Biochemist: The target is a NUDIX domain protein from Rhodobacterales.

Target sequence: MEFSGAKLALFIGDDLLVVQRDDKAEIPYPGHWDLMGGGREGEEKPEDCALREAWEEVGLKIPEGDICWSRSYSRPRGLVWFFVTRQPPELVKQIKLGDEGQCWSLMAPEDYCGHELAVPHLAQRLQDYLDEAGTA

Starting binder sequence: MSEFEKLIEKLKKKKGNEDLKEKIIKLFKTTYKIIENRLKEGKISKEEYEEAMKELLKFMKEAIENADSGDEKEFKKIIIKTHELKAEVLGEDV

Here is the predicted structure of the unmutated complex.
């Protein structure tokens, strides 16, 4: 089954890097806190999709070997991937917000999962990761 | 009057949380407009347009059925499903 996109939960230290979506009525989830990621381009594999988007959106080059968790999810119109990476706190100095989104923030993962402006399906996927990490 | 417009009018007449009702009506209207524009711009097929409209109308009927219940959880679930539909039509459903 082909995949259509990928998301990356990127931890800098203990906190999740999030980007606030534009506050425009014509987009889904306006003003919500989003994760790095987006649609597949060309024939890239899922990991490359997520890591390309991280570079484009926040200027961070993350090695594929630093992905520590992955899961695919079925959406009504295709397969999507959710990846996790954990990076040292010093990486915060390298963040460069791209052209999309209003701003970035660092948010405790538990706060994201309960935040009223989190994208709901991403909050659930992050919770899936946290549940597994808690049992490891 | 189109089925979309008839359902909007039915929803407006329902009692319930006016804030949530206003939000979902605005969301239905913007989603309807996006679906029409994506077809006009050739970004979705006629089949994709018909499926998206069918789902939008289904969510509107669900909102009407749940408007008087006082159970805001079902209303909020419909809002989420409609955002997901919008994302799918825009190719942003990741």
């Amino acid at each position: 089954m082909e995949f259509s996109g990928a998301k990356l939960a990127l931890f800098i230290g203990d906190d999740l890097l999030v980007v606030q979506r534009d506050d425009k009525a014509e987009i889904p989830y306006p003003g919500h806190w989003d994760l790095m990621g987006g649609g597949r381009e060309g024939e890239e594999k899922p990991e490359d999709c997520a890591l390309r988007e991280a570079w484009e959106e926040v200027g961070l080059k993350i090695p594929e070997g630093d992905i520590c968790w992955s899961r695919s999810y079925s959406r009504p119109r295709g397969l999507v991937w959710f990846f996790v990476t954990r990076q040292p706190p010093e990486l915060v100095k390298q963040i460069k917000l791209g052209d999309e989104g209003q701003c970035w923030s660092l948010m405790a993962p538990e706060d994201y999962c309960g935040h009223e402006l989190a994208v709901p399906h991403l909050a659930q996927r992050l919770q899936d990761y946290l549940d597994e990490a808690g049992t490891a | 009057m189109s089925e979309f417009e008839k359902l909007i009018e039915k929803l407006k007449k329902k009692k319930g949380n006016e804030d949530l009702k206003e939000k979902i009506i605005k969301l239905f209207k913007t989603t309807y407009k996006i679906i029409e524009n994506r077809l006009k711009e050739g970004k979705i097929s006629k089949e994709e347009y018909e499926e998206a409209m069918k789902e939008l109308l289904k969510f509107m009927k669900e909102a009407i059925e749940n408007a008087d219940s006082g159970d805001e959880k079902e209303f909020k679930k419909i809002i989420i499903k409609t955002h997901e539909l919008k994302a799918e039509v825009l190719g942003e459903d990741v």

Structural biologist: Every structure and binding outcome here is computed, and none comes from measurement.

Biochemist: How does valine in place of the binder's Glu92 alter recognition of the target?

Structural biologist: Predicted recognition worsens sharply. Glu92, in the binder's terminal loop, only grazes the target's Arg21 and Pro28, yet with valine no reliable pose emerges. Such light contacts don't explain the loss, and the starting design remains our template.

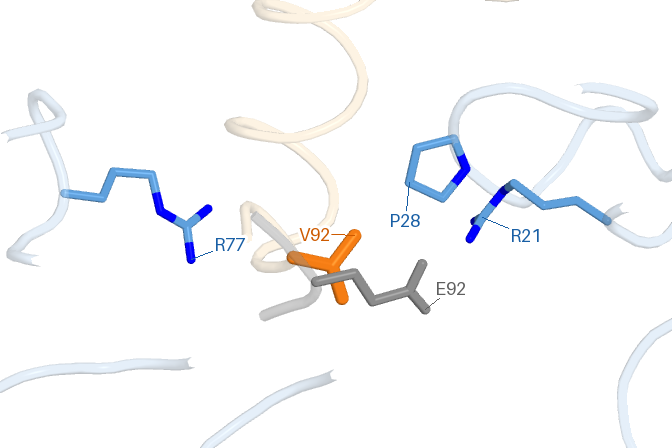
Valine in place of Glu92 near Arg21, Pro28 and Arg77, with the old side chain gray, the new one orange and target residues blue. Throughout, dashed lines are the polar contacts of just the one model drawn; the text follows the consensus of the predictions, so the two can differ.

Biochemist: What would you anticipate from arginine in place of the binder's Ala52?

Structural biologist: A decline in predicted binding. Ala52, in helix 3, has no lasting contact with the target, and this candidate cannot be placed confidently. A long, positive side chain may sit badly near the target's Arg77, but that is conjecture.

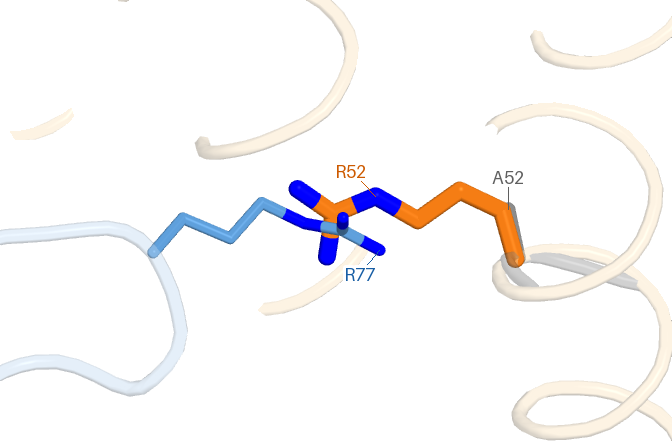
Arginine in place of Ala52, laid onto the earlier design's pose, with target Arg77.

Biochemist: Does valine in place of the binder's Ile80 sacrifice binding strength?

Structural biologist: No, predicted strength is preserved. Both side chains rest against the target's Pro120 from helix 4, so isoleucine's extra carbon seems dispensable. The template keeps isoleucine.

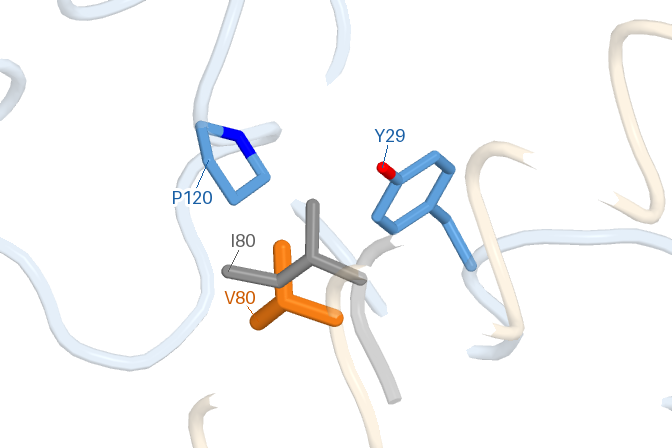
Valine in place of Ile80, with target Tyr29 and Pro120.

Biochemist: If leucine in place of the binder's Ile34 were the only difference, would binding stay the same?

Structural biologist: No, it is predicted to increase greatly. Ile34, in helix 2, leans on the target's Glu26, whereas leucine makes no consistent target contact. Elsewhere, the binder's Glu84 now packs against the target's Tyr29 and hydrogen-bonds to it and to His121. The benefit looks indirect, perhaps through better seating of helix 4. This candidate becomes the template.

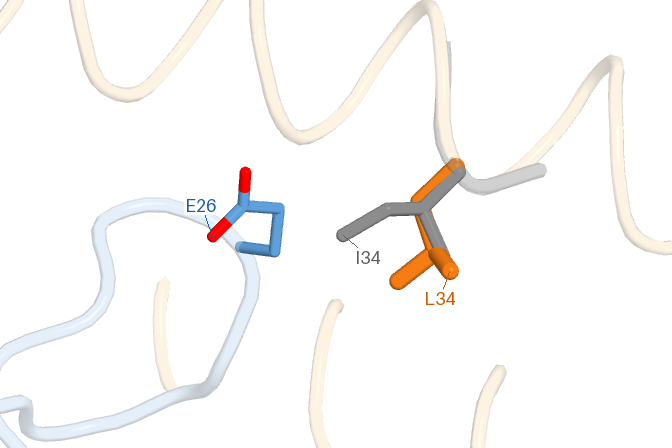
Leucine in place of Ile34, with target Glu26.

Biochemist: How does phenylalanine in place of the binder's Glu88 affect recognition?

Structural biologist: Predicted recognition is essentially unchanged. Glu88, in helix 4, touches the target's Pro76. Phenylalanine covers Arg77 too, and its backbone hydrogen-bonds to that arginine. The binder's Asp93 switches its salt bridge from the target's Arg77 to Arg75, while the binder's Glu48 pairs with Arg77. This reshuffling brings no net gain, and the template stays.

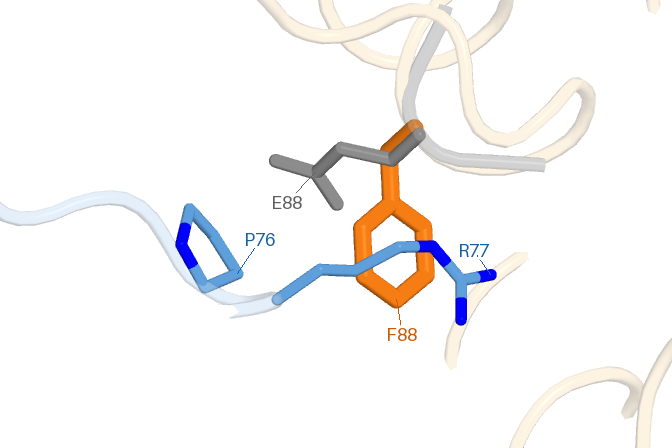
Phenylalanine in place of Glu88, with target Pro76 and Arg77.

Biochemist: What would you expect from glycine in place of the binder's Lys86?

Structural biologist: A steep decline in predicted binding. From helix 4, Lys86 lies against the target's Ile27 and Pro28 and hydrogen-bonds to the backbone of Ala25. With glycine, the pose becomes uncertain. Losing the side chain probably releases that target loop, and glycine may also loosen the helix.

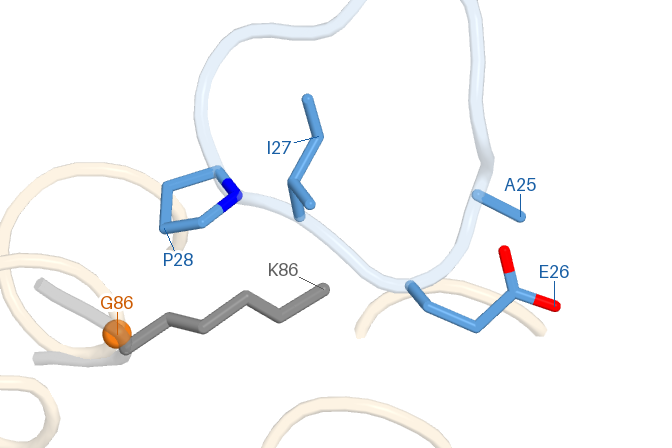
Glycine in place of Lys86, with target Ala25 through Pro28.

Biochemist: Does arginine in place of the binder's Glu84 cost binding strength?

Structural biologist: Yes, predicted strength falls. Besides its hydrogen bonds to the target's Tyr29 and His121, this helix 4 glutamate forms a salt bridge with Arg75. Arginine packs against the target's Arg75 and His121 but brings positive charge close to Arg75 and Arg125. Attraction has probably given way to repulsion.

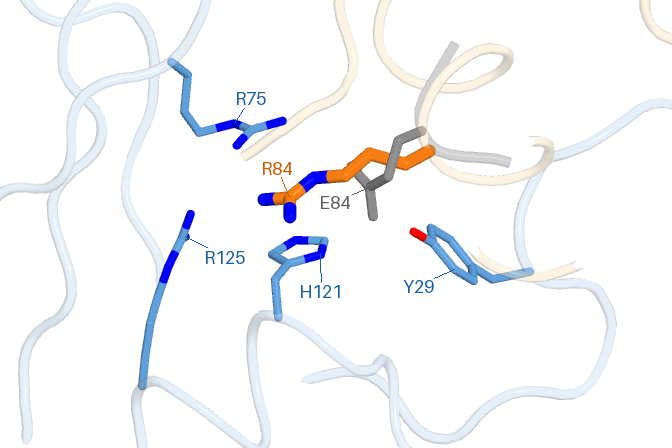
Arginine in place of Glu84, with target Tyr29, Arg75, His121 and Arg125.

Biochemist: With only glutamate in place of the binder's Lys86, would binding remain the same?

Structural biologist: No, it is predicted to decrease greatly. Glutamate still touches the target's Pro28 but loses Ile27 and the bond to Ala25. The binder's Glu84 also loses its salt bridge with the target's Arg75. A shorter, acidic side chain seems ill suited to a loop that already carries the target's Glu26.

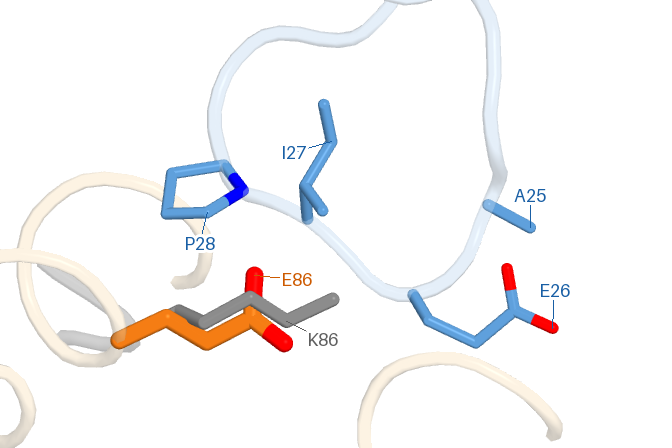
Glutamate in place of Lys86, with target Ala25 through Pro28.

Biochemist: How does glutamine in place of the binder's Lys86 change recognition?

Structural biologist: Predicted recognition is far poorer. Where lysine lay along the target's loop, glutamine yields no trustworthy arrangement. It is neutral, so negative charge cannot be the whole problem here. Its shorter hydrocarbon stretch may matter.

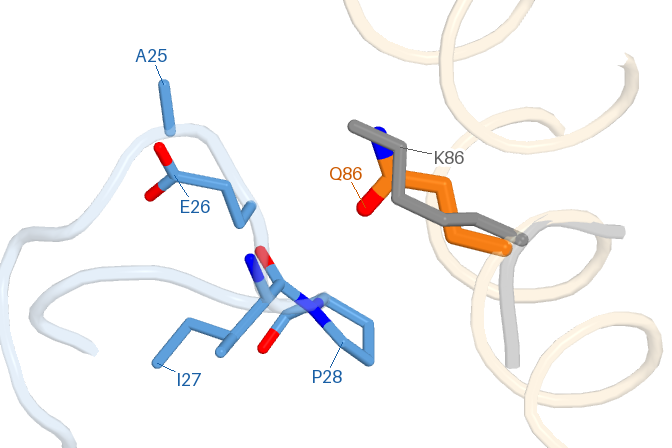
Glutamine in place of Lys86, with target Ala25 through Pro28.

Biochemist: If you tried glutamine in place of the binder's His83, what would you anticipate?

Structural biologist: A large drop in predicted binding. His83, in helix 4, packs against the target's Pro28 and Tyr29 and hydrogen-bonds to the Tyr29 backbone. Glutamine keeps the Tyr29 contacts but loses Pro28, and the binder's Glu84 lets go of the target's Tyr29 and His121. The flat ring apparently provides a fit that hydrogen bonding alone cannot.

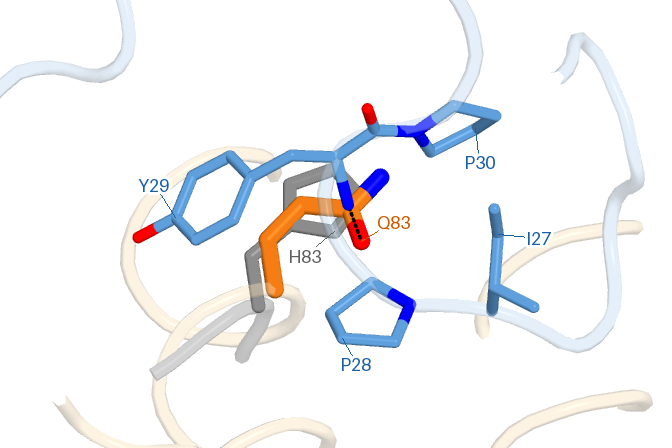
Glutamine in place of His83, with target Ile27 through Pro30.

Biochemist: Does alanine in place of the binder's Glu84 give up binding strength?

Structural biologist: Yes, a great deal of predicted strength. Alanine merely brushes the target's Tyr29, with none of glutamate's hydrogen bonds or its salt bridge to Arg75. It fares worse than arginine, which at least retains packing, so losing interactions seems costly even without repulsion.

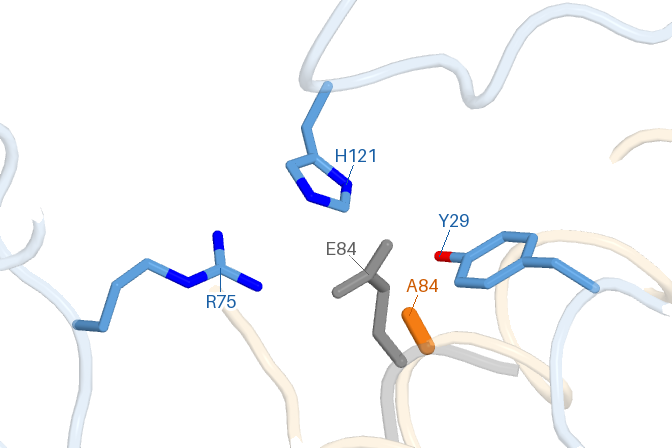
Alanine in place of Glu84, with target Tyr29, Arg75 and His121.

Biochemist: If tyrosine in place of the binder's Glu88 were the sole mutation, would binding hold level?

Structural biologist: No, it is predicted to increase. Tyrosine extends the packing from the target's Pro76 to Arg77, and its backbone hydrogen-bonds to Arg77. The binder's Glu48 pairs with that arginine, and the binder's Asp93 moves to the target's Arg75. Phenylalanine does all this too, so the contacts don't reveal why the hydroxyl helps. Tyr88 joins the template.

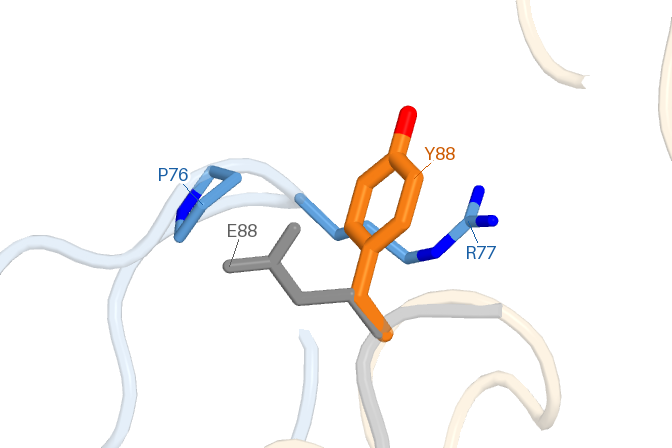
Tyrosine in place of Glu88, with target Pro76 and Arg77.

Biochemist: How does glutamine in place of the binder's Val94 alter recognition?

Structural biologist: Predicted recognition worsens. Val94, the last residue, nestles against the target's Gly5, Ala6, Lys7 and Gly38. Glutamine loses Ala6, and its backbone hydrogen bond goes to the target's Arg125 instead of His121. These strands seem to prefer a compact, nonpolar partner.

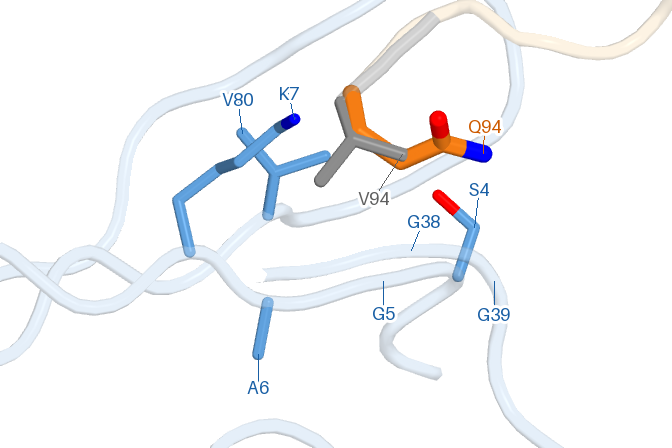
Glutamine in place of Val94, with target residues including Gly5, Ala6, Lys7 and Gly38.

Biochemist: What do you anticipate for glycine in place of the binder's Tyr88?

Structural biologist: A decline in predicted binding. Tyrosine covers the target's Pro76 and Arg77, while glycine scarcely reaches Arg77. The backbone hydrogen bond goes, as does the salt bridge from the binder's Glu48. The ring may help hold that arginine in position.

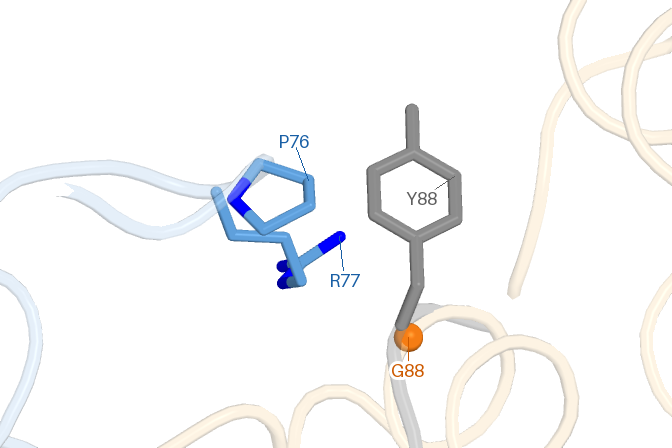
Glycine in place of Tyr88, with target Pro76 and Arg77.

Biochemist: Does serine in place of the binder's Lys86 sacrifice strength?

Structural biologist: Yes, predicted strength falls sharply. Serine still touches the target's Pro28 but lacks lysine's bond to Ala25. The binder's Thr30 also loses the target's Ala25, and the binder's Glu84 loses Tyr29. A small side chain here seems to unsettle contacts along the whole loop.

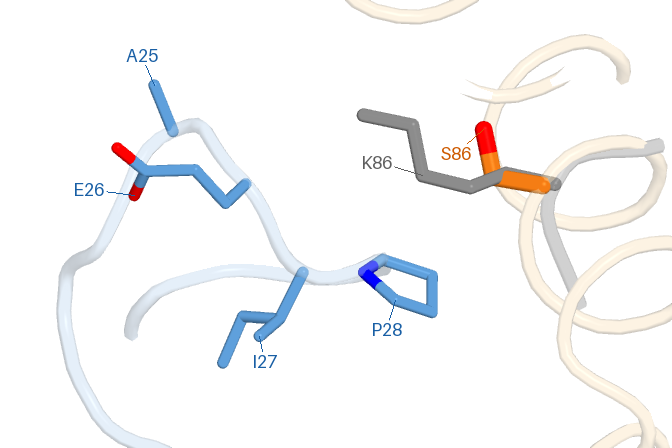
Serine in place of Lys86, with target Ala25 through Pro28.

Biochemist: Would binding stay the same with just aspartate in place of the binder's Glu84?

Structural biologist: No, it is predicted to increase. Aspartate keeps the hydrogen bond to the target's Tyr29 and the salt bridge with Arg75, though it gives up His121 and the packing on Tyr29. The backbone of the binder's Ile80 gains a hydrogen bond to that tyrosine, perhaps because the shorter acid allows a closer fit. Asp84 enters the template.

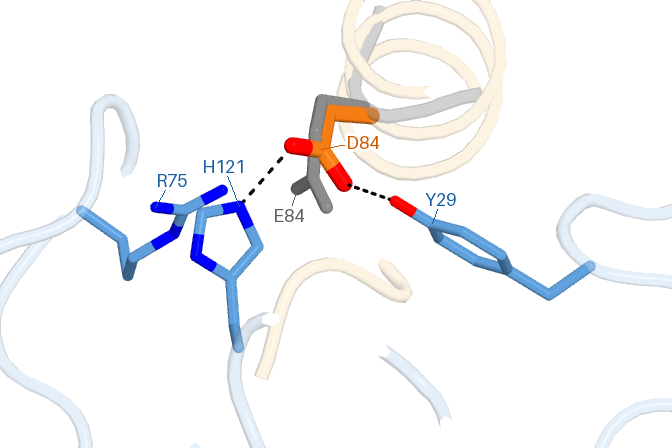
Aspartate in place of Glu84, with target Tyr29, Arg75 and His121.

Biochemist: How does threonine in place of the binder's Ile80 affect recognition?

Structural biologist: Predicted recognition hardly changes. Threonine keeps both the packing against the target's Pro120 and the backbone bond to Tyr29. As with valine, a small branched side chain seems sufficient. The template retains isoleucine.

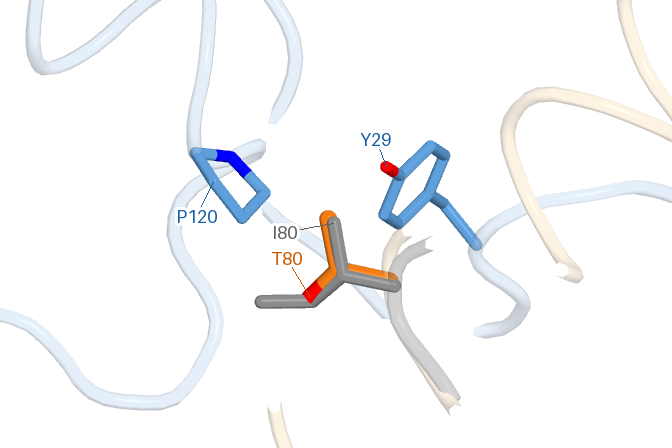
Threonine in place of Ile80, with target Tyr29 and Pro120.

Biochemist: What would you expect from methionine in place of the binder's Lys86?

Structural biologist: Essentially no change in predicted binding. Methionine loses the hydrogen bond to the target's Ala25 but keeps Glu26 and Pro28 and adds Ile27. Given the other mutations here, a long, largely nonpolar chain appears to matter more than lysine's charge or hydrogen bond. Lysine stays in the template.

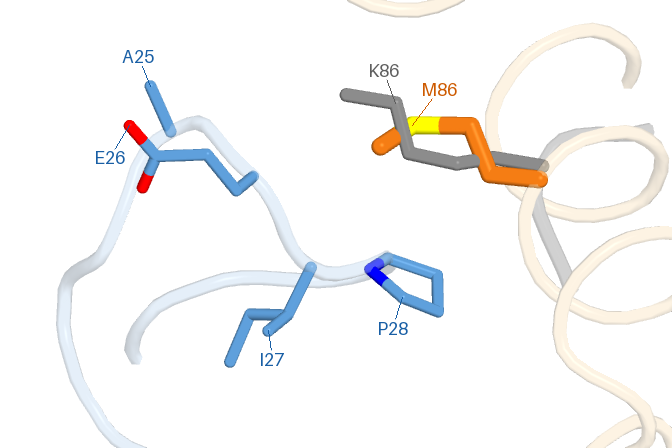
Methionine in place of Lys86, with target Ala25 through Pro28.

Biochemist: Does serine in place of the binder's Asp84 cost strength?

Structural biologist: Yes, the predicted loss is large. Serine offers the target's Arg75 a hydrogen bond instead of a salt bridge, and the binder's positions 80 and 84 both lose their bonds to the target's Tyr29. A neutral hydroxyl seems a poor substitute for a carboxylate.

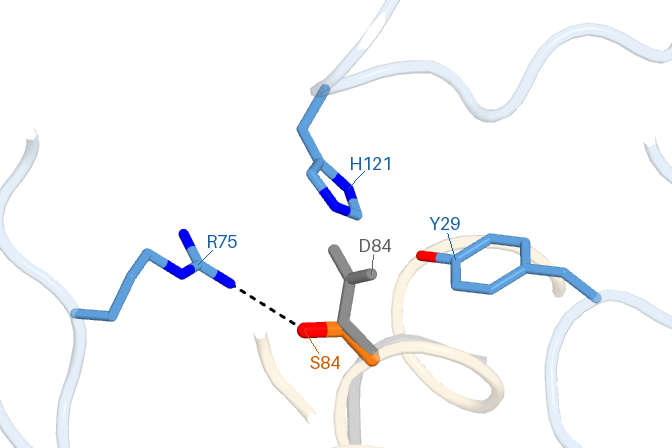
Serine in place of Asp84, with target Tyr29, Arg75 and His121.

Biochemist: Which design is best overall?

Structural biologist: The template carrying Leu34, Asp84 and Tyr88. It is predicted to bind far better than the starting design, with a confidently modelled interface.

Final binder sequence: MSEFEKLIEKLKKKKGNEDLKEKIIKLFKTTYKLIENRLKEGKISKEEYEEAMKELLKFMKEAIENADSGDEKEFKKIIIKTHDLKAYVLGEDV

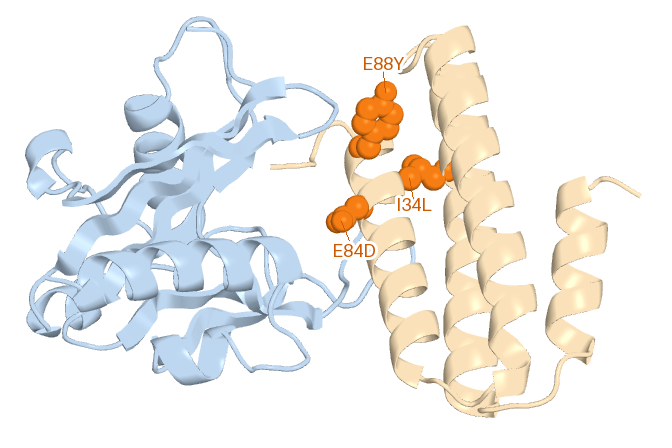
The final complex, with the target pale blue, the binder pale orange and side chains that differ from the start as orange spheres.

Biochemist: What does this target want from a binder?

Structural biologist: The predictions favor an interface carried by helix 4 and the tail. Against the target's loop from Ala25 to Pro30, they favor the binder's His83 ring and a long chain at 86, lysine or methionine. Binder position 84 needs an acid, preferably aspartate, to link the target's Tyr29 and Arg75. Tyrosine does best at binder position 88, over the target's Pro76 and Arg77, and valine suits 94, against the target's strands. Leucine at binder position 34 seems to help indirectly, while 80 accepts isoleucine, valine or threonine.

In the binder, the predictions argue against neutral or positive residues at 84, small or shorter polar ones at 86, glutamine at 83 or 94, and glycine at 88. They also disfavor arginine at 52 and valine at 92, so even positions with little target contact deserve care.